The binder covered a largely helical surface of a biofilm development regulator of the YmgB/AriR family from Yersiniaceae. Nonpolar side chains from two target helices formed the middle of this surface, with charged and polar groups around them and a loop at either end.

Target sequence: MSIHYLTDDDAQQLGEMEKMLGRCMIDLIIRKRTINTANILSQIVKKMEETPDENQFLLYRNALEFVGTQAK

The starting design was a helical minibinder of 89 residues: QSIIELIKEINEMVLEELEEAAREAARSGGSRHARRRLEMLRVIRRVLREVTRMLASGEEDEEDLRELLERLLRVLMRIRREERRRRRQ

All structures here were computed, and every verdict on binding is a prediction from the modeled interface, not a measurement.

The binder's second helix laid Met40 and Val43 against a patch including the target's Met48, Phe57 and Leu64. Its third helix ran along the target from Arg33 to Pro52. Each mutant was made from the running best, initially the starting design, and compared with it.

## Mutant 1: Asp64

D64T ranked far lower than the starting design. The binder's Asp64 had formed a salt bridge with the target's Arg33, hydrogen-bonded to Asn36 and rested against Asn39. Threonine traded all of this for contact with Ala38. A neutral, branched side chain apparently could not replace a carboxylate among these hydrogen-bond donors.

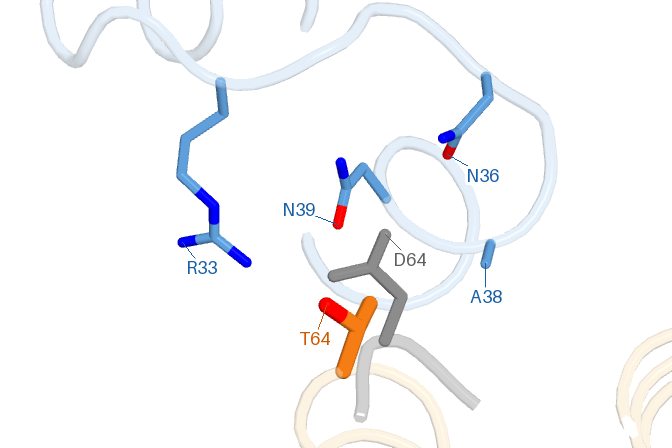
D64T beside the target's Arg33, Asn36, Ala38 and Asn39, with the old side chain gray, the new one orange and target residues blue. Here and below, any dashes link polar atoms that lie close in one sampled model; a bond that most other predictions lack is treated as absent in the text.

## Mutant 2: Leu68

L68F was predicted to destabilize the complex. In the third helix, Leu68 had lain against the target's Leu41, with a backbone hydrogen bond to Ser42. Phenylalanine instead met Ser42, Val45 and Lys46, and the binder adopted a different pose, suggesting that the ring did not fit the space leucine had filled.

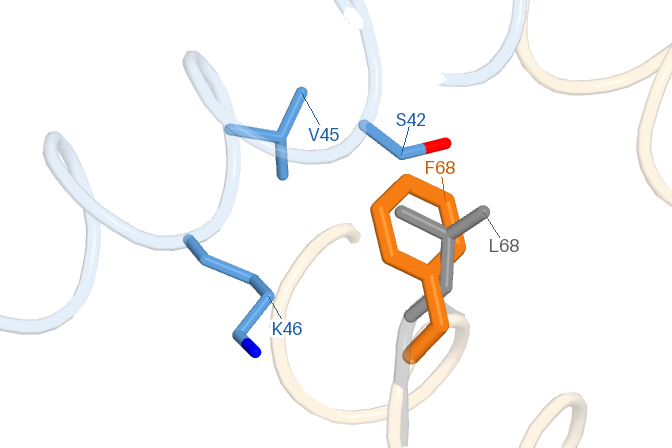
L68F near the target's Ser42, Val45 and Lys46, with the old binder laid onto the new pose.

## Mutant 3: Leu72, Val75 and Arg78

With L72Y+V75T+R78M, predicted affinity decreased sharply, and no reliable binding geometry emerged. Along the third helix, Leu72 had grazed the target's Val45, Val75 had touched Met48, and Arg78 had hydrogen-bonded to the Met48 backbone while lying against Pro52. Added bulk, added polarity and a lost donor came together, so their effects could not be separated.

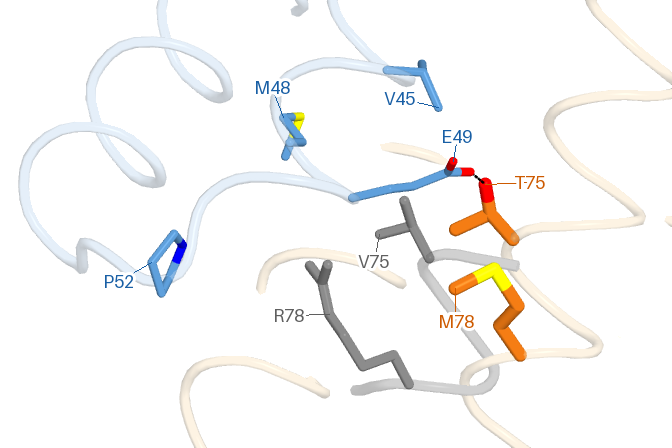
V75T+R78M with the target's Val45, Met48, Glu49 and Pro52.

## Mutant 4: Arg36, Glu39 and Glu60

R36N+E39L+E60L ranked much lower and could not be placed on the target with confidence. In the second helix, Arg36 had leaned on the target's Phe57 and Glu39 had paired with Arg61, while Glu60, in the following loop, had hydrogen-bonded to Asn36. Leucine can make neither polar interaction, but no single substitution could be blamed.

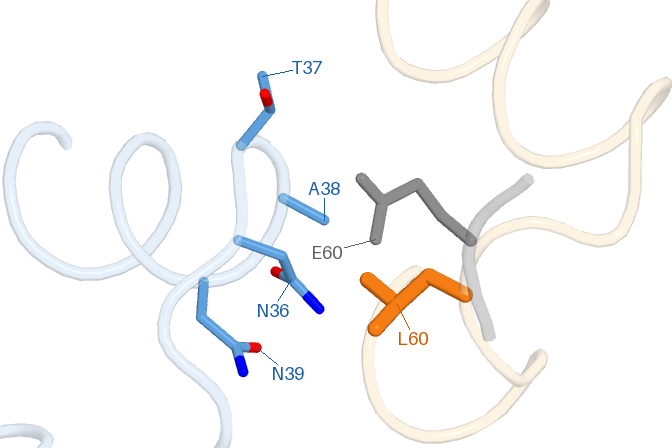
E60L near the target's Asn36, Thr37, Ala38 and Asn39.

## Mutant 5: Glu50

E50T left predicted affinity essentially unchanged. Glu50, in the second helix, had only brushed the target's Gly68, whereas threonine hydrogen-bonded to that residue's backbone. The new bond may have merely repaid the cost of taking polar groups out of water. The starting design remained the running best.

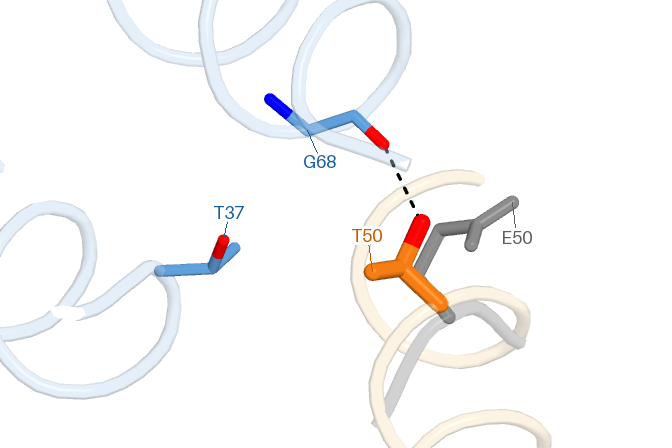
E50T with the target's Thr37 and Gly68.

## Mutant 6: Arg36, Met54 and Leu72

R36F+M54Y+L72F was predicted to destabilize the complex severely, leaving its geometry uncertain. The binder's Arg36 had contacted the target's Phe57, Met54 had met Thr37, and Leu72 had lain just within reach of Val45. Rigid rings in all these places may have crowded the interface, although there was no dependable model to confirm this.

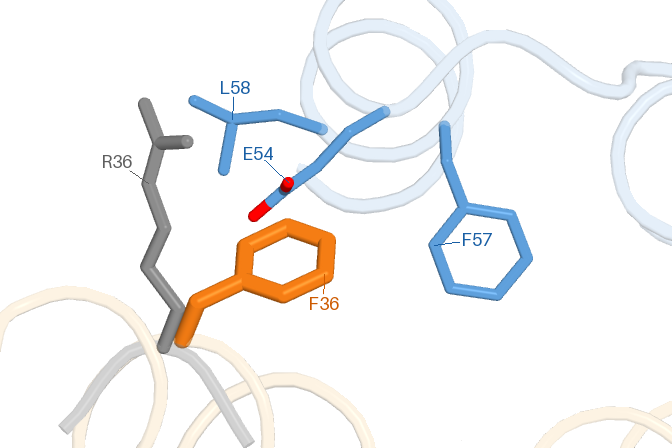
R36F near the target's Glu54, Phe57 and Leu58.

## Mutant 7: Val75

V75H ranked about level with the running best and was not kept. Valine had touched the target's Met48, while histidine lay against Glu49. Elsewhere, the binder's Arg36 gained hydrogen bonds to the backbone of Met48 and Thr51, but its Met40 and Val43 lost contact with Arg61. The gains and losses seemed to cancel.

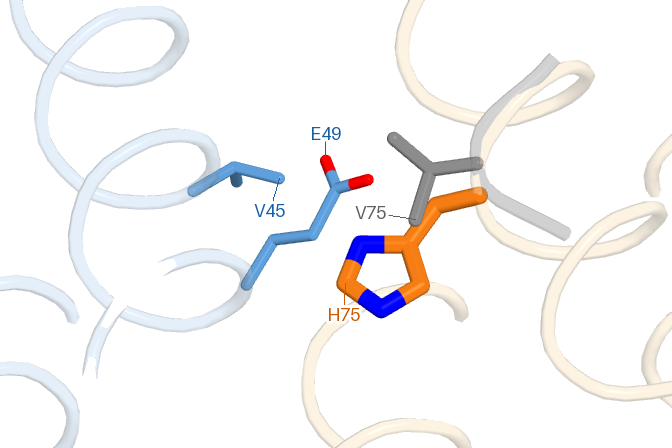
V75H beside the target's Val45 and Glu49, with the old binder laid onto the new pose.

## Mutant 8: Val47, Leu68 and Arg74

Predicted affinity fell steeply with V47F+L68Y+R74Q, for which no credible pose was found. The binder's Val47 had lightly touched the target's Leu41 and Leu64, Leu68 had sat against Leu41, and Arg74 had formed a salt bridge with Glu49. The result for L68F made the ring at position 68 a suspect, though the other substitutions could also have contributed.

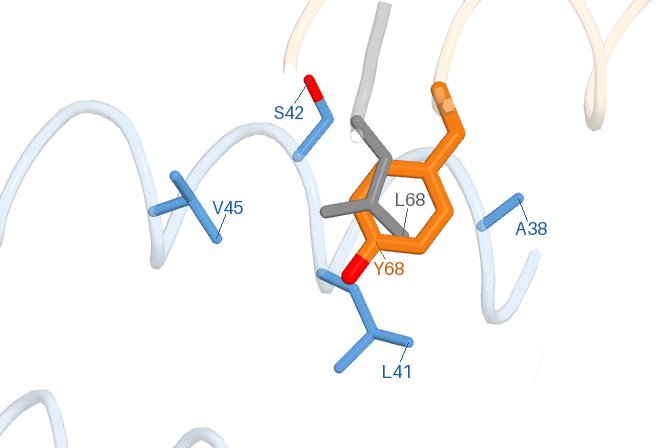
L68Y among the target's Ala38, Leu41, Ser42 and Val45.

## Mutant 9: Arg36, Glu60 and Arg71

R36H+E60D+R71K ranked far below the running best. Each new side chain was shorter: His36 scarcely reached the target's Phe57, Asp60 lost the hydrogen bond to Asn36, and Lys71 gave up Ser42 contact and the Glu49 salt bridge. The binder's Asp64 also lost its hold on Asn36 and Asn39. Chemically similar replacements thus failed to preserve the contacts, but which loss mattered was unresolved.

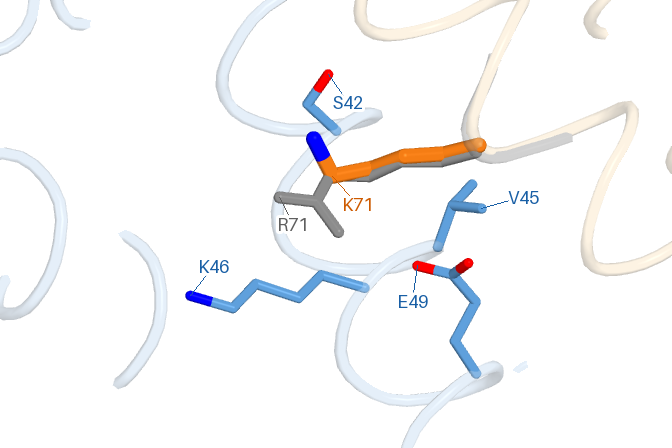
R71K with the target's Ser42, Val45, Lys46 and Glu49.

## Mutant 10: Asp64

D64L was predicted to destabilize the complex strongly. Leucine touched the target's Ala38 and Asn39 but could not reproduce the aspartate's bonds to Arg33 and Asn36. New contacts elsewhere, including one from the binder's Val47 to the target's Leu64, did not compensate. Together with D64T, this implied that the site needed the carboxylate's polar bonds more than nonpolar contact.

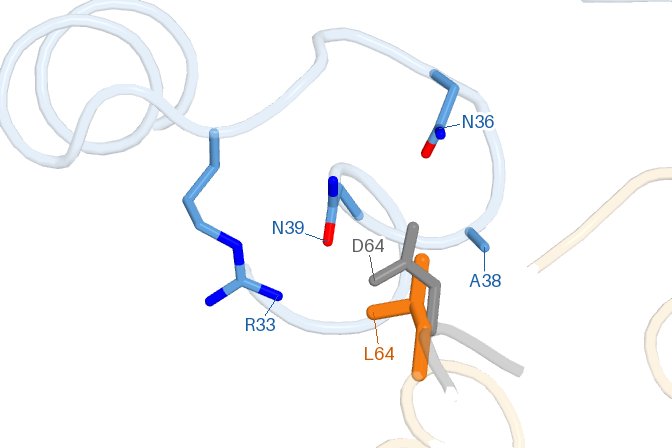
D64L beside the target's Arg33, Asn36, Ala38 and Asn39.

## Mutant 11: Glu60

E60V increased predicted affinity and became the running best. Valine kept this loop position in contact with the target's Asn36 without the glutamate's hydrogen bond, and the binder's Met54 gained contact with Ala38. A compact, uncharged side chain may have let the loop settle more favorably. The result also suggested that losing this hydrogen bond did not explain mutants 4 and 9.

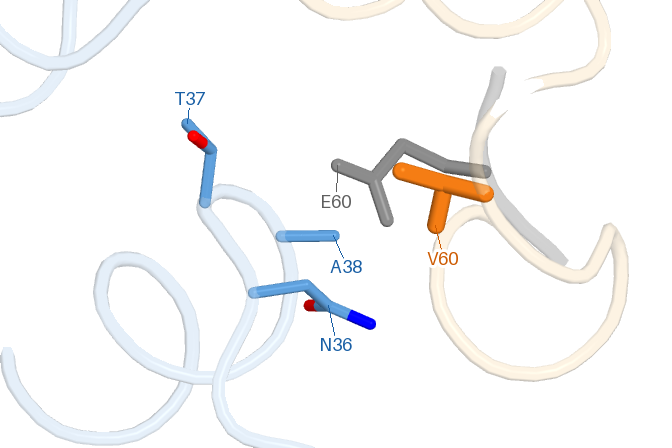
E60V near the target's Asn36, Thr37 and Ala38.

## Mutant 12: Glu67, Arg71 and Arg78

E67D+R71V+R78G, added to E60V, was predicted to stabilize the complex and became the running best. In the third helix, Asp67 preserved the salt bridge to the target's Arg33. Val71 retained contact with Val45 and Lys46, giving up the Glu49 salt bridge but also removing a positive charge from beside Lys46. Gly78 made no lasting contact.

Meanwhile, the binder's Arg36 hydrogen-bonded to the backbone of the target's Met48 and Thr51, partly taking over the role of Arg78, and its Arg32 paired with Glu54. Reduced repulsion and these new bonds may have outweighed the losses, which included the Leu68 backbone bond to the target's Ser42. The credit belonged to the set as a whole.

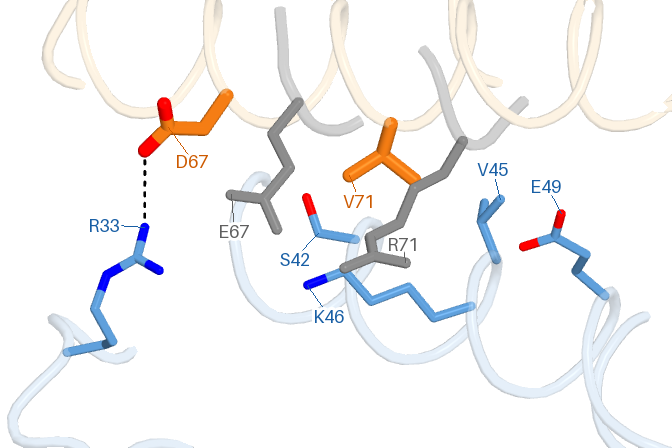
E67D+R71V with the target's Arg33, Ser42, Val45, Lys46 and Glu49.

## Mutant 13: Val47

V47T made no clear difference to predicted affinity and was not carried forward. In the running best, Val47 of the second helix rested on the target's Leu64; threonine only skimmed Leu41, Val45 and Leu64. Its similar size and branching probably made it tolerable, although its hydroxyl had little to gain among nonpolar neighbors.

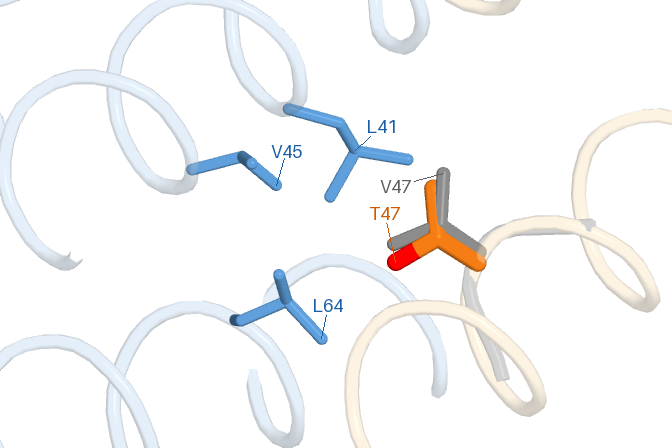
V47T near the target's Leu41, Val45 and Leu64.

## Mutant 14: Met54

M54L ranked alongside the running best without replacing it. Methionine, late in the second helix, had reached the target's Thr37 and Ala38, while the shorter leucine touched only Thr37. Either aliphatic side chain seemed adequate, so the Ala38 contact was probably worth little by itself.

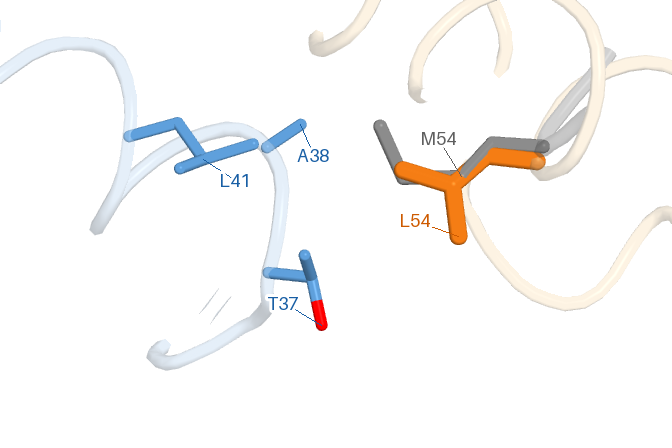
M54L with the target's Thr37, Ala38 and Leu41.

## Mutant 15: Glu50, Met54 and Val75

E50I+M54L+V75A was predicted neither to stabilize nor to destabilize the complex appreciably. The binder's Ile50 kept the glutamate's contact with the target's Gly68 and added Leu41. Leu54 again lost Ala38, and Ala75 only grazed Val45 and Glu49, where valine had rested against Glu49. These changes were either minor or offsetting, and the running best stood.

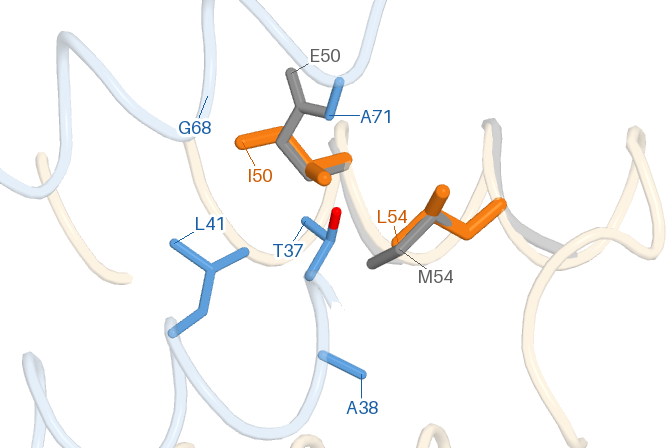
E50I+M54L near the target's Thr37, Ala38, Leu41, Gly68 and Ala71.

## Mutant 16: Ser28, Glu50 and Val75

Predicted affinity held steady with S28H+E50I+V75A, which was not kept. Position 28, in the first helix, made no persistent target contact as either serine or histidine. Ile50 again reached the target's Leu41, and Ala75 again sat loosely near Val45 and Glu49. With Met54 retained this time, the extra nonpolar contact still brought no net gain.

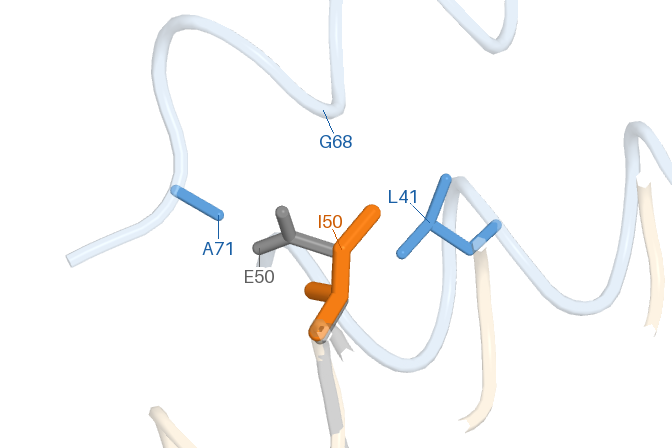
E50I with the target's Leu41, Gly68 and Ala71.

## Mutant 17: Arg36, Arg46 and Leu68

R36W+R46Q+L68I ranked far lower and yielded no trustworthy arrangement of the complex. The binder's Arg36 had bonded to the backbone of the target's Met48 and Thr51 while touching Phe57, Arg46 had paired with Glu65, and Leu68 had nestled among Ala38, Leu41 and Ser42. Lost charges, a bulky ring and altered branching were all plausible causes, and none was isolated.

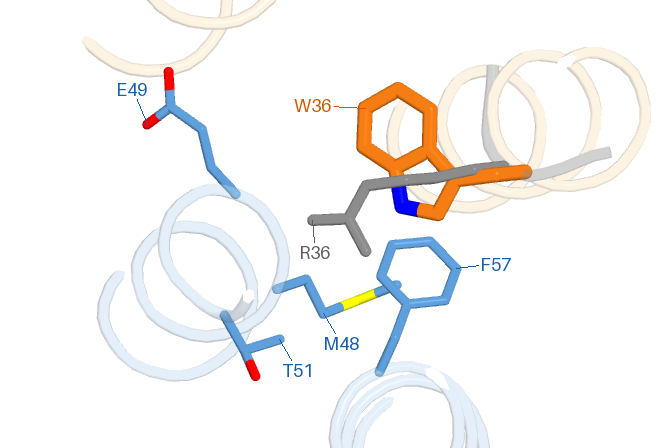
R36W near the target's Met48, Glu49, Thr51 and Phe57, with the mutant laid onto the earlier design's pose.

## What the predictions favored

The overall best was mutant 12, carrying E60V+E67D+R71V+R78G. It ranked higher than the starting design, and its interface was modeled with confidence.

Final sequence: QSIIELIKEINEMVLEELEEAAREAARSGGSRHARRRLEMLRVIRRVLREVTRMLASGEVDEEDLRDLLEVLLRVLMGIRREERRRRRQ

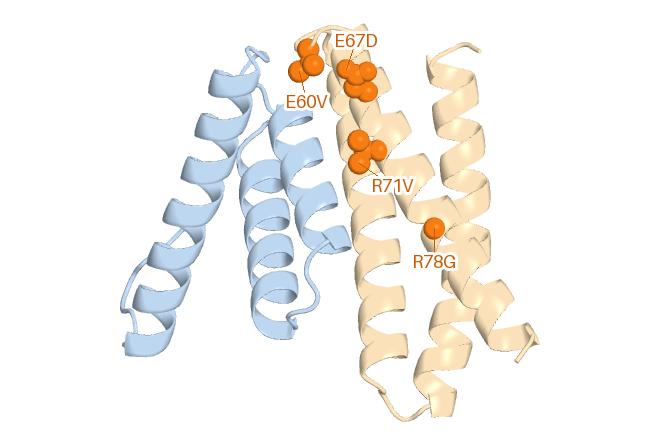
The whole final complex, with the target pale blue, the binder pale orange and side chains that differ from the start as orange spheres.

The predictions most clearly favored aspartate at binder position 64, facing the target's Arg33 and Asn36, and leucine at 68, beside Leu41. The binder's Met40, Val43 and Val47 covered the nonpolar patch around the target's Met48, Phe57 and Leu64. Around them, the binder's Arg32, Glu39, Arg46 and Asp67 paired with the target's Glu54, Arg61, Glu65 and Arg33, respectively, though these pairs were never tested singly. Arg36 supplied hydrogen bonds to the target backbone, and every mutant replacing it ranked far lower, always in company with other substitutions.

Valine was favored over glutamate at binder position 60, and the combination of Asp67, Val71 and Gly78 over the longer, charged originals. Positions 47, 50, 54 and 75 tolerated some substitutions without predicted gain. The changes to avoid were removing the carboxylate at 64, placing an aromatic ring at 68 and, less certainly, adding rings at several interface positions at once.